A nanobody against a UPF0102 protein

A glutamate on one of the target's helices is our landmark, with a hydrophobic patch beside it and the exposed edge of a β-strand nearby. The target was the UPF0102 protein UZ11_BCD004000653 from Bacteroidota, and the binder was a nanobody of 126 residues. Every structure and every effect on binding here was computed rather than measured.

Target sequence: MKSNRLIGEKGESIACQYLIEHGYTLLERNWTVGHKEIDIICKDDDLYVFVEVKTRKVLKQGLPEESISEQKIKSVTDAALIFLEDKKYKDIRFDVISIILKNESQFELLHIKDAFY

Starting nanobody: QVQLQESGGGLVAAGGSLRLSCAASGNDSSKYPMGWYRQAPGKERELVASIVSNGVTIYADSVKGRFTISRDNAKNTVYLAMASLKPEDTAVYYCAAYEFKYISRDTPLVRANLYWGQGTQVTVSS

This is the structural model for those sequences.
Amino acid sequence: MKSNRLIGEKGESIACQYLIEHGYTLLERNWTVGHKEIDIICKDDDLYVFVEVKTRKVLKQGLPEESISEQKIKSVTDAALIFLEDKKYKDIRFDVISIILKNESQFELLHIKDAFY
Amino acid sequence: QVQLQESGGGLVAAGGSLRLSCAASGNDSSKYPMGWYRQAPGKERELVASIVSNGVTIYADSVKGRFTISRDNAKNTVYLAMASLKPEDTAVYYCAAYEFKYISRDTPLVRANLYWGQGTQVTVSS
């Protein structure tokens, strides 16, 4: 009965809206290869950006303080390289968007650029 | 603050069409990204389609090719044209608008205020 997926889906929608509103080109949402998943793949001009979205409800945990595990970092970076196998690129970036769900109508978002590699 | 008023819901036979409208009012409402969500009985509210301030659109995979979101900035109104309707499209459809505001100059912390309409029922009969 844990609702982490449902919380994450609302957060991912907010993150996508934020990125597009701030000039990013959305390429993929919830992109999977095997058992690996990347929450959002987008571009900032010529830069491929792979985004992990972390979402929390204020009542449960306060701030989104969870770091991304080393296993998750490896999974996301491996998946990104697979995504890029047939593409020309010079630079990539891994970002985190942290979202706190205050209620059905209010969210706080922190976009942490270049958050891991 | 933003107020949203939906219209256009109703009962329609499978394969039919409907057009939903969402009129927005309030300060600066014309510049917010807007979209449509839906909530079927016993399910969580899910994104159907959205249109950001520069006109870029997003669709859920389940509605691609059948639904079209558009915006009339002069009327401050967002439309959802729904074609080839299926019984699984039955839901309450909610209009939403996103307000993004910076809270802190030192960290790019942004508040997302999500304004909701009251919802309009769409029922697709088989």
């Amino acid at each position: 009965m844990k609702s982490n997926r449902l919380i994450g889906e609302k957060g991912e929608s907010i993150a996508c809206q934020y990125l597009i509103e701030h000039g990013y080109t959305l390429l993929e949402r919830n992109w999977t290869v095997g058992h690996k998943e990347i929450d959002i793949i987008c571009k900032d001009d010529d830069l491929y950006v792979f985004v992990e979205v972390k979402t929390r409800k204020v009542l449960k945990q306060g701030l989104p303080e969870e770091s991304i595990s080393e296993q998750k970092i490896k999974s996301v970076t491996d998946a990104a390289l697979i995504f890029l196998e047939d593409k020309k690129y010079k630079d990539i970036r891994f970002d985190v968007i942290s979202i706190i769900l205050k209620n059905e109508s209010q969210f706080e978002l922190l976009h942490i650029k270049d958050a891991f590699y | 603050q933003v107020q949203l008023q939906e219209s256009g819901g109703g009962l329609v036979a499978a394969g039919g069409s409907l057009r939903l409208s969402c009129a927005a009012s309030g300060n600066d409402s014309s510049k917010y990204p807007m979209g449509w969500y839906r909530q079927a009985p016993g399910k969580e509210r899910e994104l159907v389609a959205s249109i950001v301030s520069n006109g870029v659109t997003i669709y859920a995979d389940s509605v691609k090719g059948r639904f079209t979101i558009s915006r009339d900035n002069a009327k401050n109104t967002v439309y959802l044209a729904m074609a080839s309707l299926k019984p699984e499209d039955t839901a309450v459809y909610y209009c939403a608008a996103y307000e993004f505001k910076y809270i802190s100059r030192d960290t790019p912390l942004v508040r997302a205020n999500l304004y909701w309409g009251q919802g309009t029922q769409v029922t697709v009969s088989s």

Numbering runs sequentially along each chain, without an antibody scheme. At the start, the nanobody's CDR1, CDR2 and early CDR3 lay against the target helix around Q17, I20 and that glutamate, E21. The later part of CDR3 ran alongside target S105 to L109, backbone to backbone. Each variant was made from the best design so far, which I will call the incumbent.

Variant 1. We began with P108→T and L114→I in CDR3. The proline had rested on target L110, while the leucine lay against target S105 and F107. As far as binding the target went, the pair was predicted to be beneficial, and both were kept. T108 made a backbone hydrogen bond with target H111, and I114 retained the leucine's neighbours. Threonine has the backbone NH that proline lacks, which probably extended the strand pairing, though this variant alone could not apportion the credit.

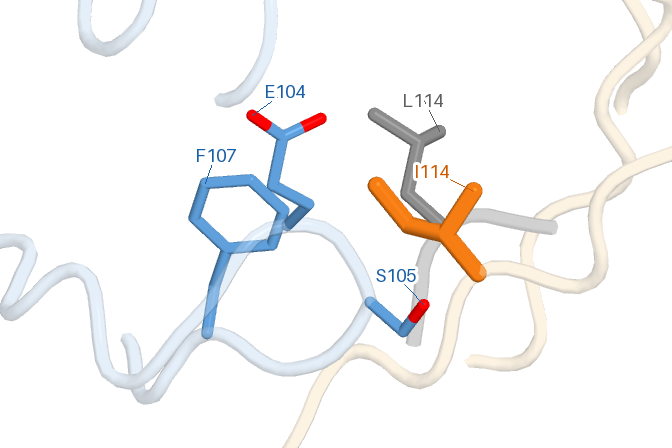
L114→I beside target E104, S105 and F107, with the old side chain in gray, the new one in orange and the target's residues in blue. In every panel, a dashed line is a polar contact in that particular model; only those that persist from model to model count as bonds in the text.

Variant 2. Next came Y98→D, at a CDR3 tyrosine that had leaned on target Q17. With this change applied, predicted binding was enhanced, and the variant became the incumbent. The aspartate hydrogen-bonded to Q17, and binder T107 gained hydrogen bonds to target Y18 and H22, while binder Y102 lost its bond to H22. A carboxylate suits a glutamine amide, but the rearrangement along the loop may have mattered as much.

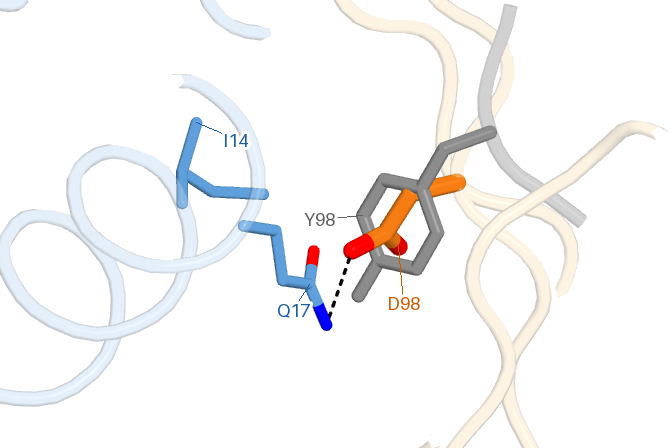
Y98→D beside target I14 and Q17.

Variant 3. This variant combined D98→Y, T108→V and I114→Q. The aspartate had bonded to target Q17, the threonine had paired with target H111, and the isoleucine had touched target I14, S105 and F107. Predicted affinity after these changes was sharply reduced, and the incumbent stayed. The nanobody could not be placed reliably, so there were no new contacts to read. Undoing the aspartate and putting a polar amide among hydrophobic neighbours were both plausible costs.

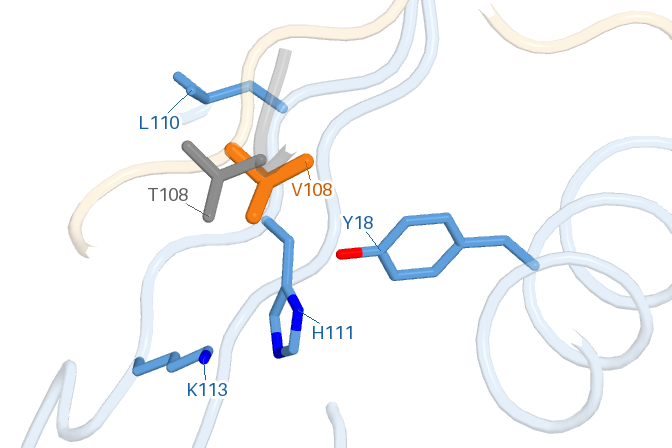
T108→V with target Y18, L110, H111 and K113.

Variant 4. Here T108→P alone restored the proline, where threonine had lain against target H111 and bonded to its backbone. Under this variant, interaction with the target was expected to be disfavoured, so threonine remained. The proline settled on target L110 without the backbone bond, and neighbouring binder T107 lost its hold on target Y18 and H22. That supported the idea that this position benefited from a free backbone NH.

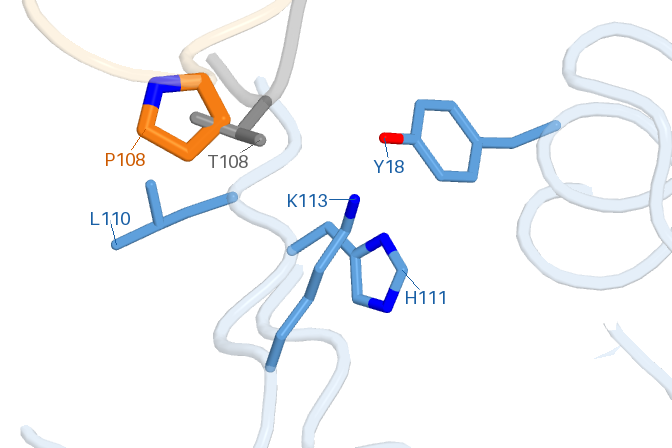
T108→P with target Y18, L110, H111 and K113.

Variant 5. P33→V in CDR1 came with L109→I in CDR3. The proline had sat on target Q17 and E21, and the leucine on target L63 and L110. For this variant, the modelled interface bound worse, and neither change was kept. Valine preserved the proline's contacts, but isoleucine only grazed the target's L109 and L110, and binder T107 again lost its hydrogen bonds. Branching close to the backbone may have fitted poorly at either position.

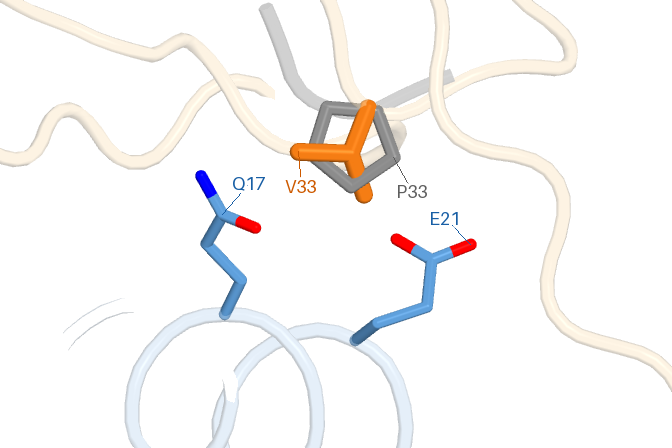
P33→V beside target Q17 and E21.

Variant 6. In CDR2, I58→L altered a side chain that had touched target I20 and L26. The change appeared to have essentially no effect on predicted binding, and the incumbent stood. Leucine met target C16 and I20, while framework L47 of the binder reached target S13. One hydrophobic contact had seemingly been traded for another of similar worth.

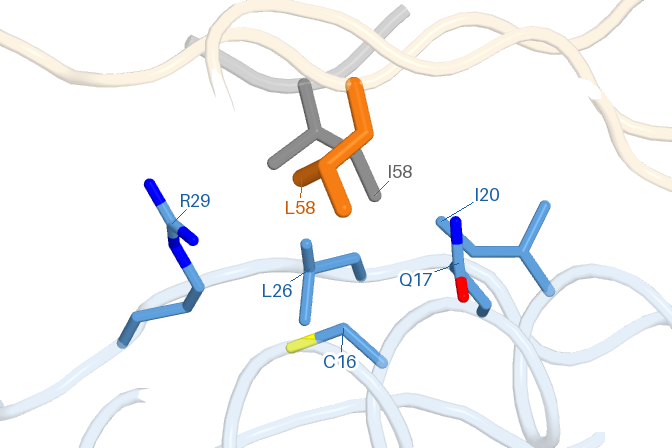
I58→L among target C16, Q17, I20, L26 and R29.

Variant 7. The binder's L109→R put a charge where leucine had contacted target L63 and L110. As far as computed binding went, this was about neutral, and leucine stayed. Arginine still lay on L110 but no longer reached L63. Its long aliphatic stem could probably stand in for leucine, and the L63 contact seemed to count for little.

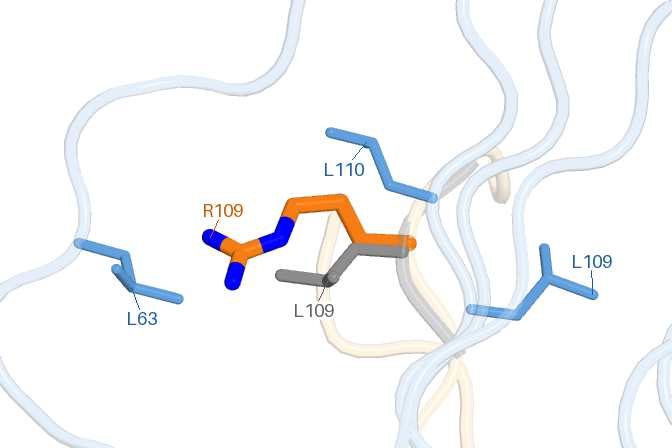
Binder L109→R beside the target's L63, L109 and L110.

Variant 8. F100→Y added a hydroxyl to a CDR3 ring that had rested on target Q17, Y18 and E21. With it applied, binding was predicted to be enhanced, and tyrosine went forward. The new ring kept Y18 and E21, binder V52 shifted from target Q17 to E21, and binder I58 picked up Q17. No hydrogen bond appeared for the hydroxyl, so the contacts did not clearly explain the gain.

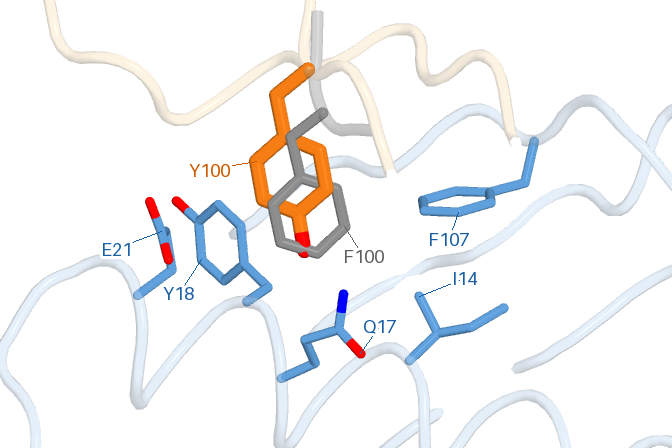
F100→Y among target I14, Q17, Y18, E21 and F107.

Variant 9. S53→P brought us to our landmark, for this CDR2 serine had hydrogen-bonded to target E21 through both backbone and side chain. Computed affinity after the change was greatly reduced, and serine was retained. No dependable bound arrangement emerged. Proline has neither a backbone NH nor a hydroxyl to offer a carboxylate, so it probably left E21 without its partner, and it may also have bent the loop.

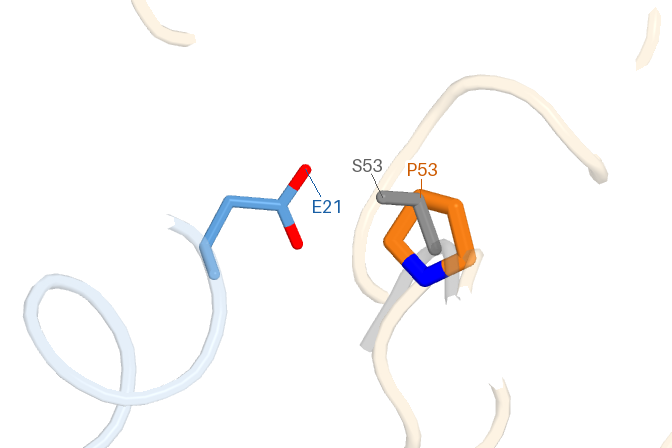
S53→P beside target E21, with the variant laid onto the incumbent's pose.

Variant 10. R111→S shortened a CDR3 arginine that had lain along target E108 and formed a salt bridge with it. Under this variant, interaction with the target was expected to be largely unaffected, and the incumbent remained. Serine only brushed target F107 and E108, and binder T107 lost its hydrogen bond to target H22. Surface salt bridges compete with water, which may be why this one was so easily spared.

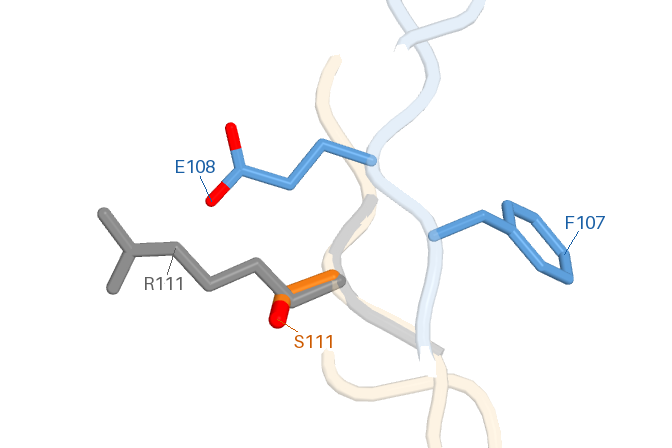
R111→S beside target F107 and E108.

Variant 11. I114→R replaced the isoleucine that had nestled against target S105 and F107 while pairing with the S105 backbone. For this variant, the interface was predicted to bind far worse, so isoleucine stayed. The complex was too uncertain for contacts to be assigned. A long, charged side chain was presumably a poor match for the hydrophobic spot beside the phenylalanine ring.

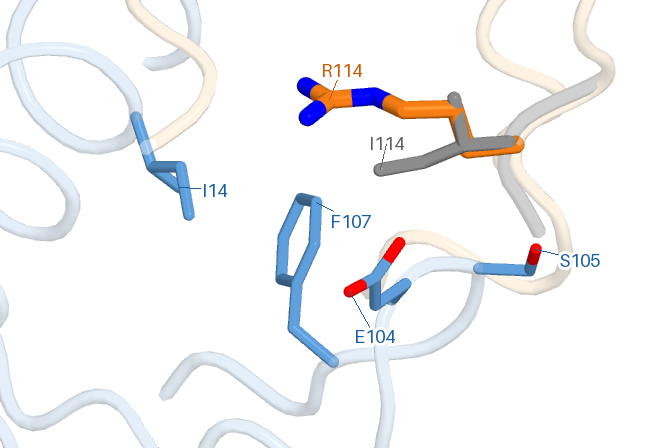
I114→R near target I14, E104, S105 and F107, with the variant laid onto the incumbent's pose.

Variant 12. V52→S, Y100→W and N113→T arrived together. The CDR2 valine had touched target I20 and E21, the tyrosine had covered target Y18 and E21, and the CDR3 asparagine had hydrogen-bonded to target Q106. The set appeared to improve modelled binding, and all three entered the incumbent. Tryptophan spanned target Q17, Y18, E21 and F107, bridging helix and strand, whereas binder S52 and T113 made only glancing contact. Binder D98 also lost its bond to Q17. The larger ring was a tempting explanation, but no variant isolated it.

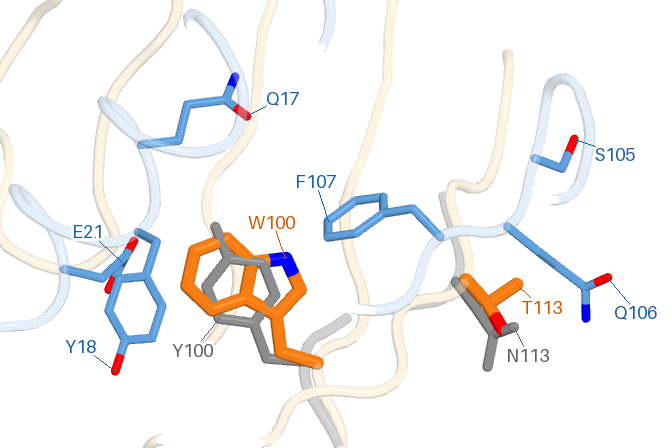
Y100→W and N113→T with target Q17, Y18, E21, S105, Q106 and F107.

Variant 13. P33→N and I114→T put polar groups where proline had met target E21 and isoleucine had met target S105 and F107. As far as predicted binding went, the pair was detrimental and was dropped. Asparagine hardly reached the helix, and binder S53 lost its backbone bond to E21. Threonine kept the pairing with S105 but let go of F107. Loosening at either site could have accounted for the decline.

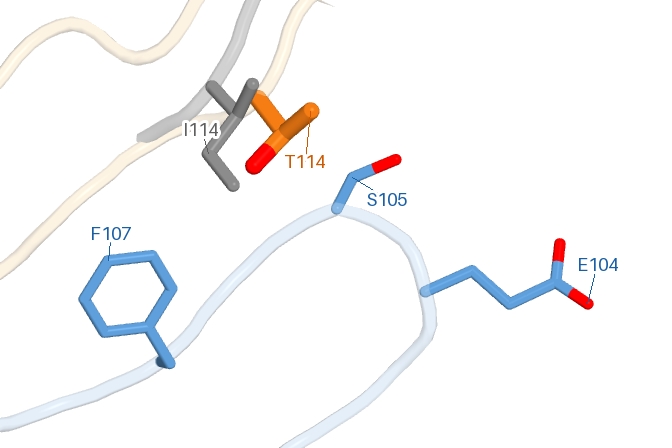
I114→T beside target E104, S105 and F107.

Variant 14. Then came W100→Y, Y102→F and R111→K, all in CDR3. The tryptophan had bridged the target helix and F107, the tyrosine had touched target H22, and the arginine had paired with target E108. With these applied, computed binding was reduced, and the incumbent held. Phenylalanine kept the H22 contact and lysine kept the salt bridge, while Y100 gained H22 but lost target Q17 and F107. That pointed toward position 100 without proving it responsible.

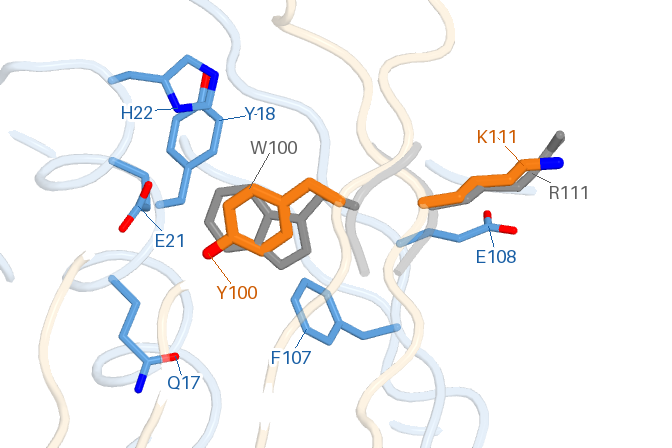
W100→Y and R111→K with target Q17, Y18, E21, H22, F107 and E108.

Variant 15. I58→L was now paired with W100→L. The isoleucine had covered target C16, Q17 and I20, and the tryptophan target Q17, Y18, E21 and F107. Predicted affinity after these changes was about unchanged, and neither was adopted. L58 kept only I20, and L100 merely skimmed target E21 and H22. Binder Y102 took over from T107 in hydrogen-bonding to H22. The contacts did not explain why so much packing could be lost so cheaply, a caution against calling tryptophan essential.

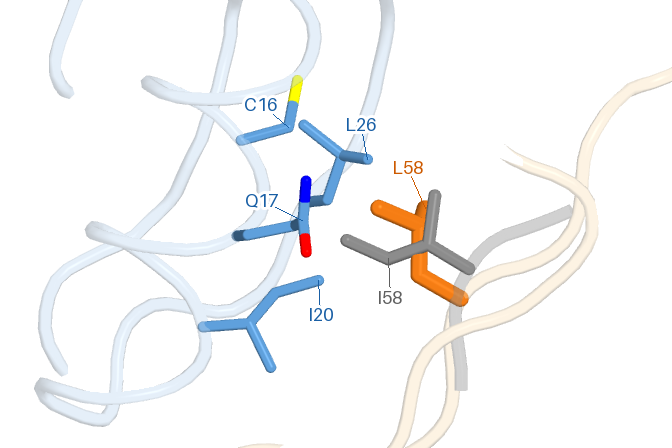
I58→L among target C16, Q17, I20 and L26.

Variant 16. This variant brought Y32→R, I58→F and V110→I. The CDR1 tyrosine had scarcely met target E21, the isoleucine had lain on target C16, Q17 and I20, and the CDR3 valine had touched target Y18 and paired with target L109. Under these changes, interaction was expected to be much the same, and the incumbent stayed. Arginine found no lasting partner, phenylalanine gave up Q17 but reached target L26 and R29, and I110 reproduced the valine's contacts. Both hydrophobic sites seemed to accept extra bulk without rewarding it.

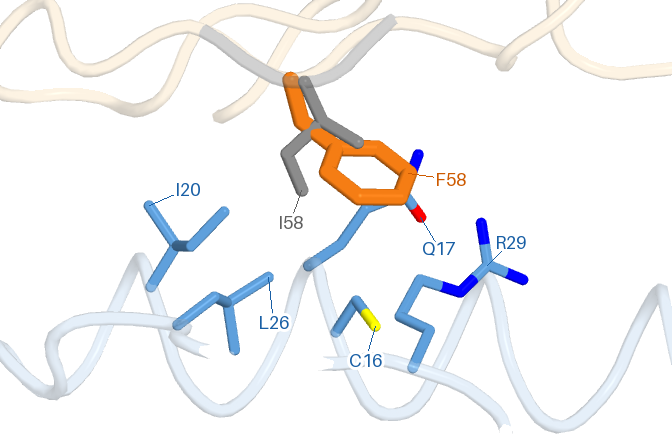
I58→F among target C16, Q17, I20, L26 and R29.

The best design overall was therefore variant 12, carrying V52→S, Y98→D, F100→W, P108→T, N113→T and L114→I relative to the start. It was predicted to bind far better than the starting nanobody, and its interface was modelled with confidence.

Final nanobody: QVQLQESGGGLVAAGGSLRLSCAASGNDSSKYPMGWYRQAPGKERELVASISSNGVTIYADSVKGRFTISRDNAKNTVYLAMASLKPEDTAVYYCAADEWKYISRDTTLVRATIYWGQGTQVTVSS

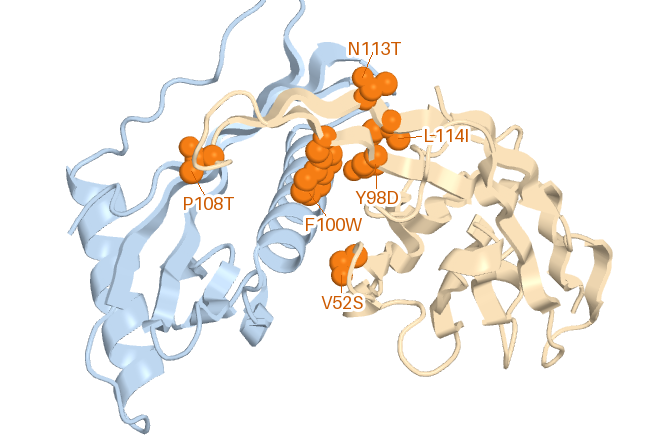
The whole final complex, with the target in pale blue, the binder in pale orange and the side chains that differ from the start as orange spheres.

So what did this target want from a binder? Along its strand, the predictions favoured a CDR3 that paired backbone to backbone, with binder T108, V110, A112 and I114 meeting target H111, L109, F107 and S105 respectively. They preferred a residue with a free NH at 108 and a hydrophobic side chain such as isoleucine at 114, against target F107.

Along the helix, they favoured serine at binder 53, donating hydrogen bonds to target E21, and aspartate over tyrosine at 98, although its bond to target Q17 did not persist. At binder 100, tyrosine beat phenylalanine and tryptophan featured in the best design, yet leucine did about as well alongside I58→L. Binder 58 accepted several hydrophobic shapes over target I20, and the salt bridge from binder 111 was dispensable.

The clearest things to avoid, in these predictions, were proline at binder 53 or 108 and arginine at 114. Polar replacements at 114 and substitutes for binder P33 also fared poorly, though those were only ever tried together with other changes.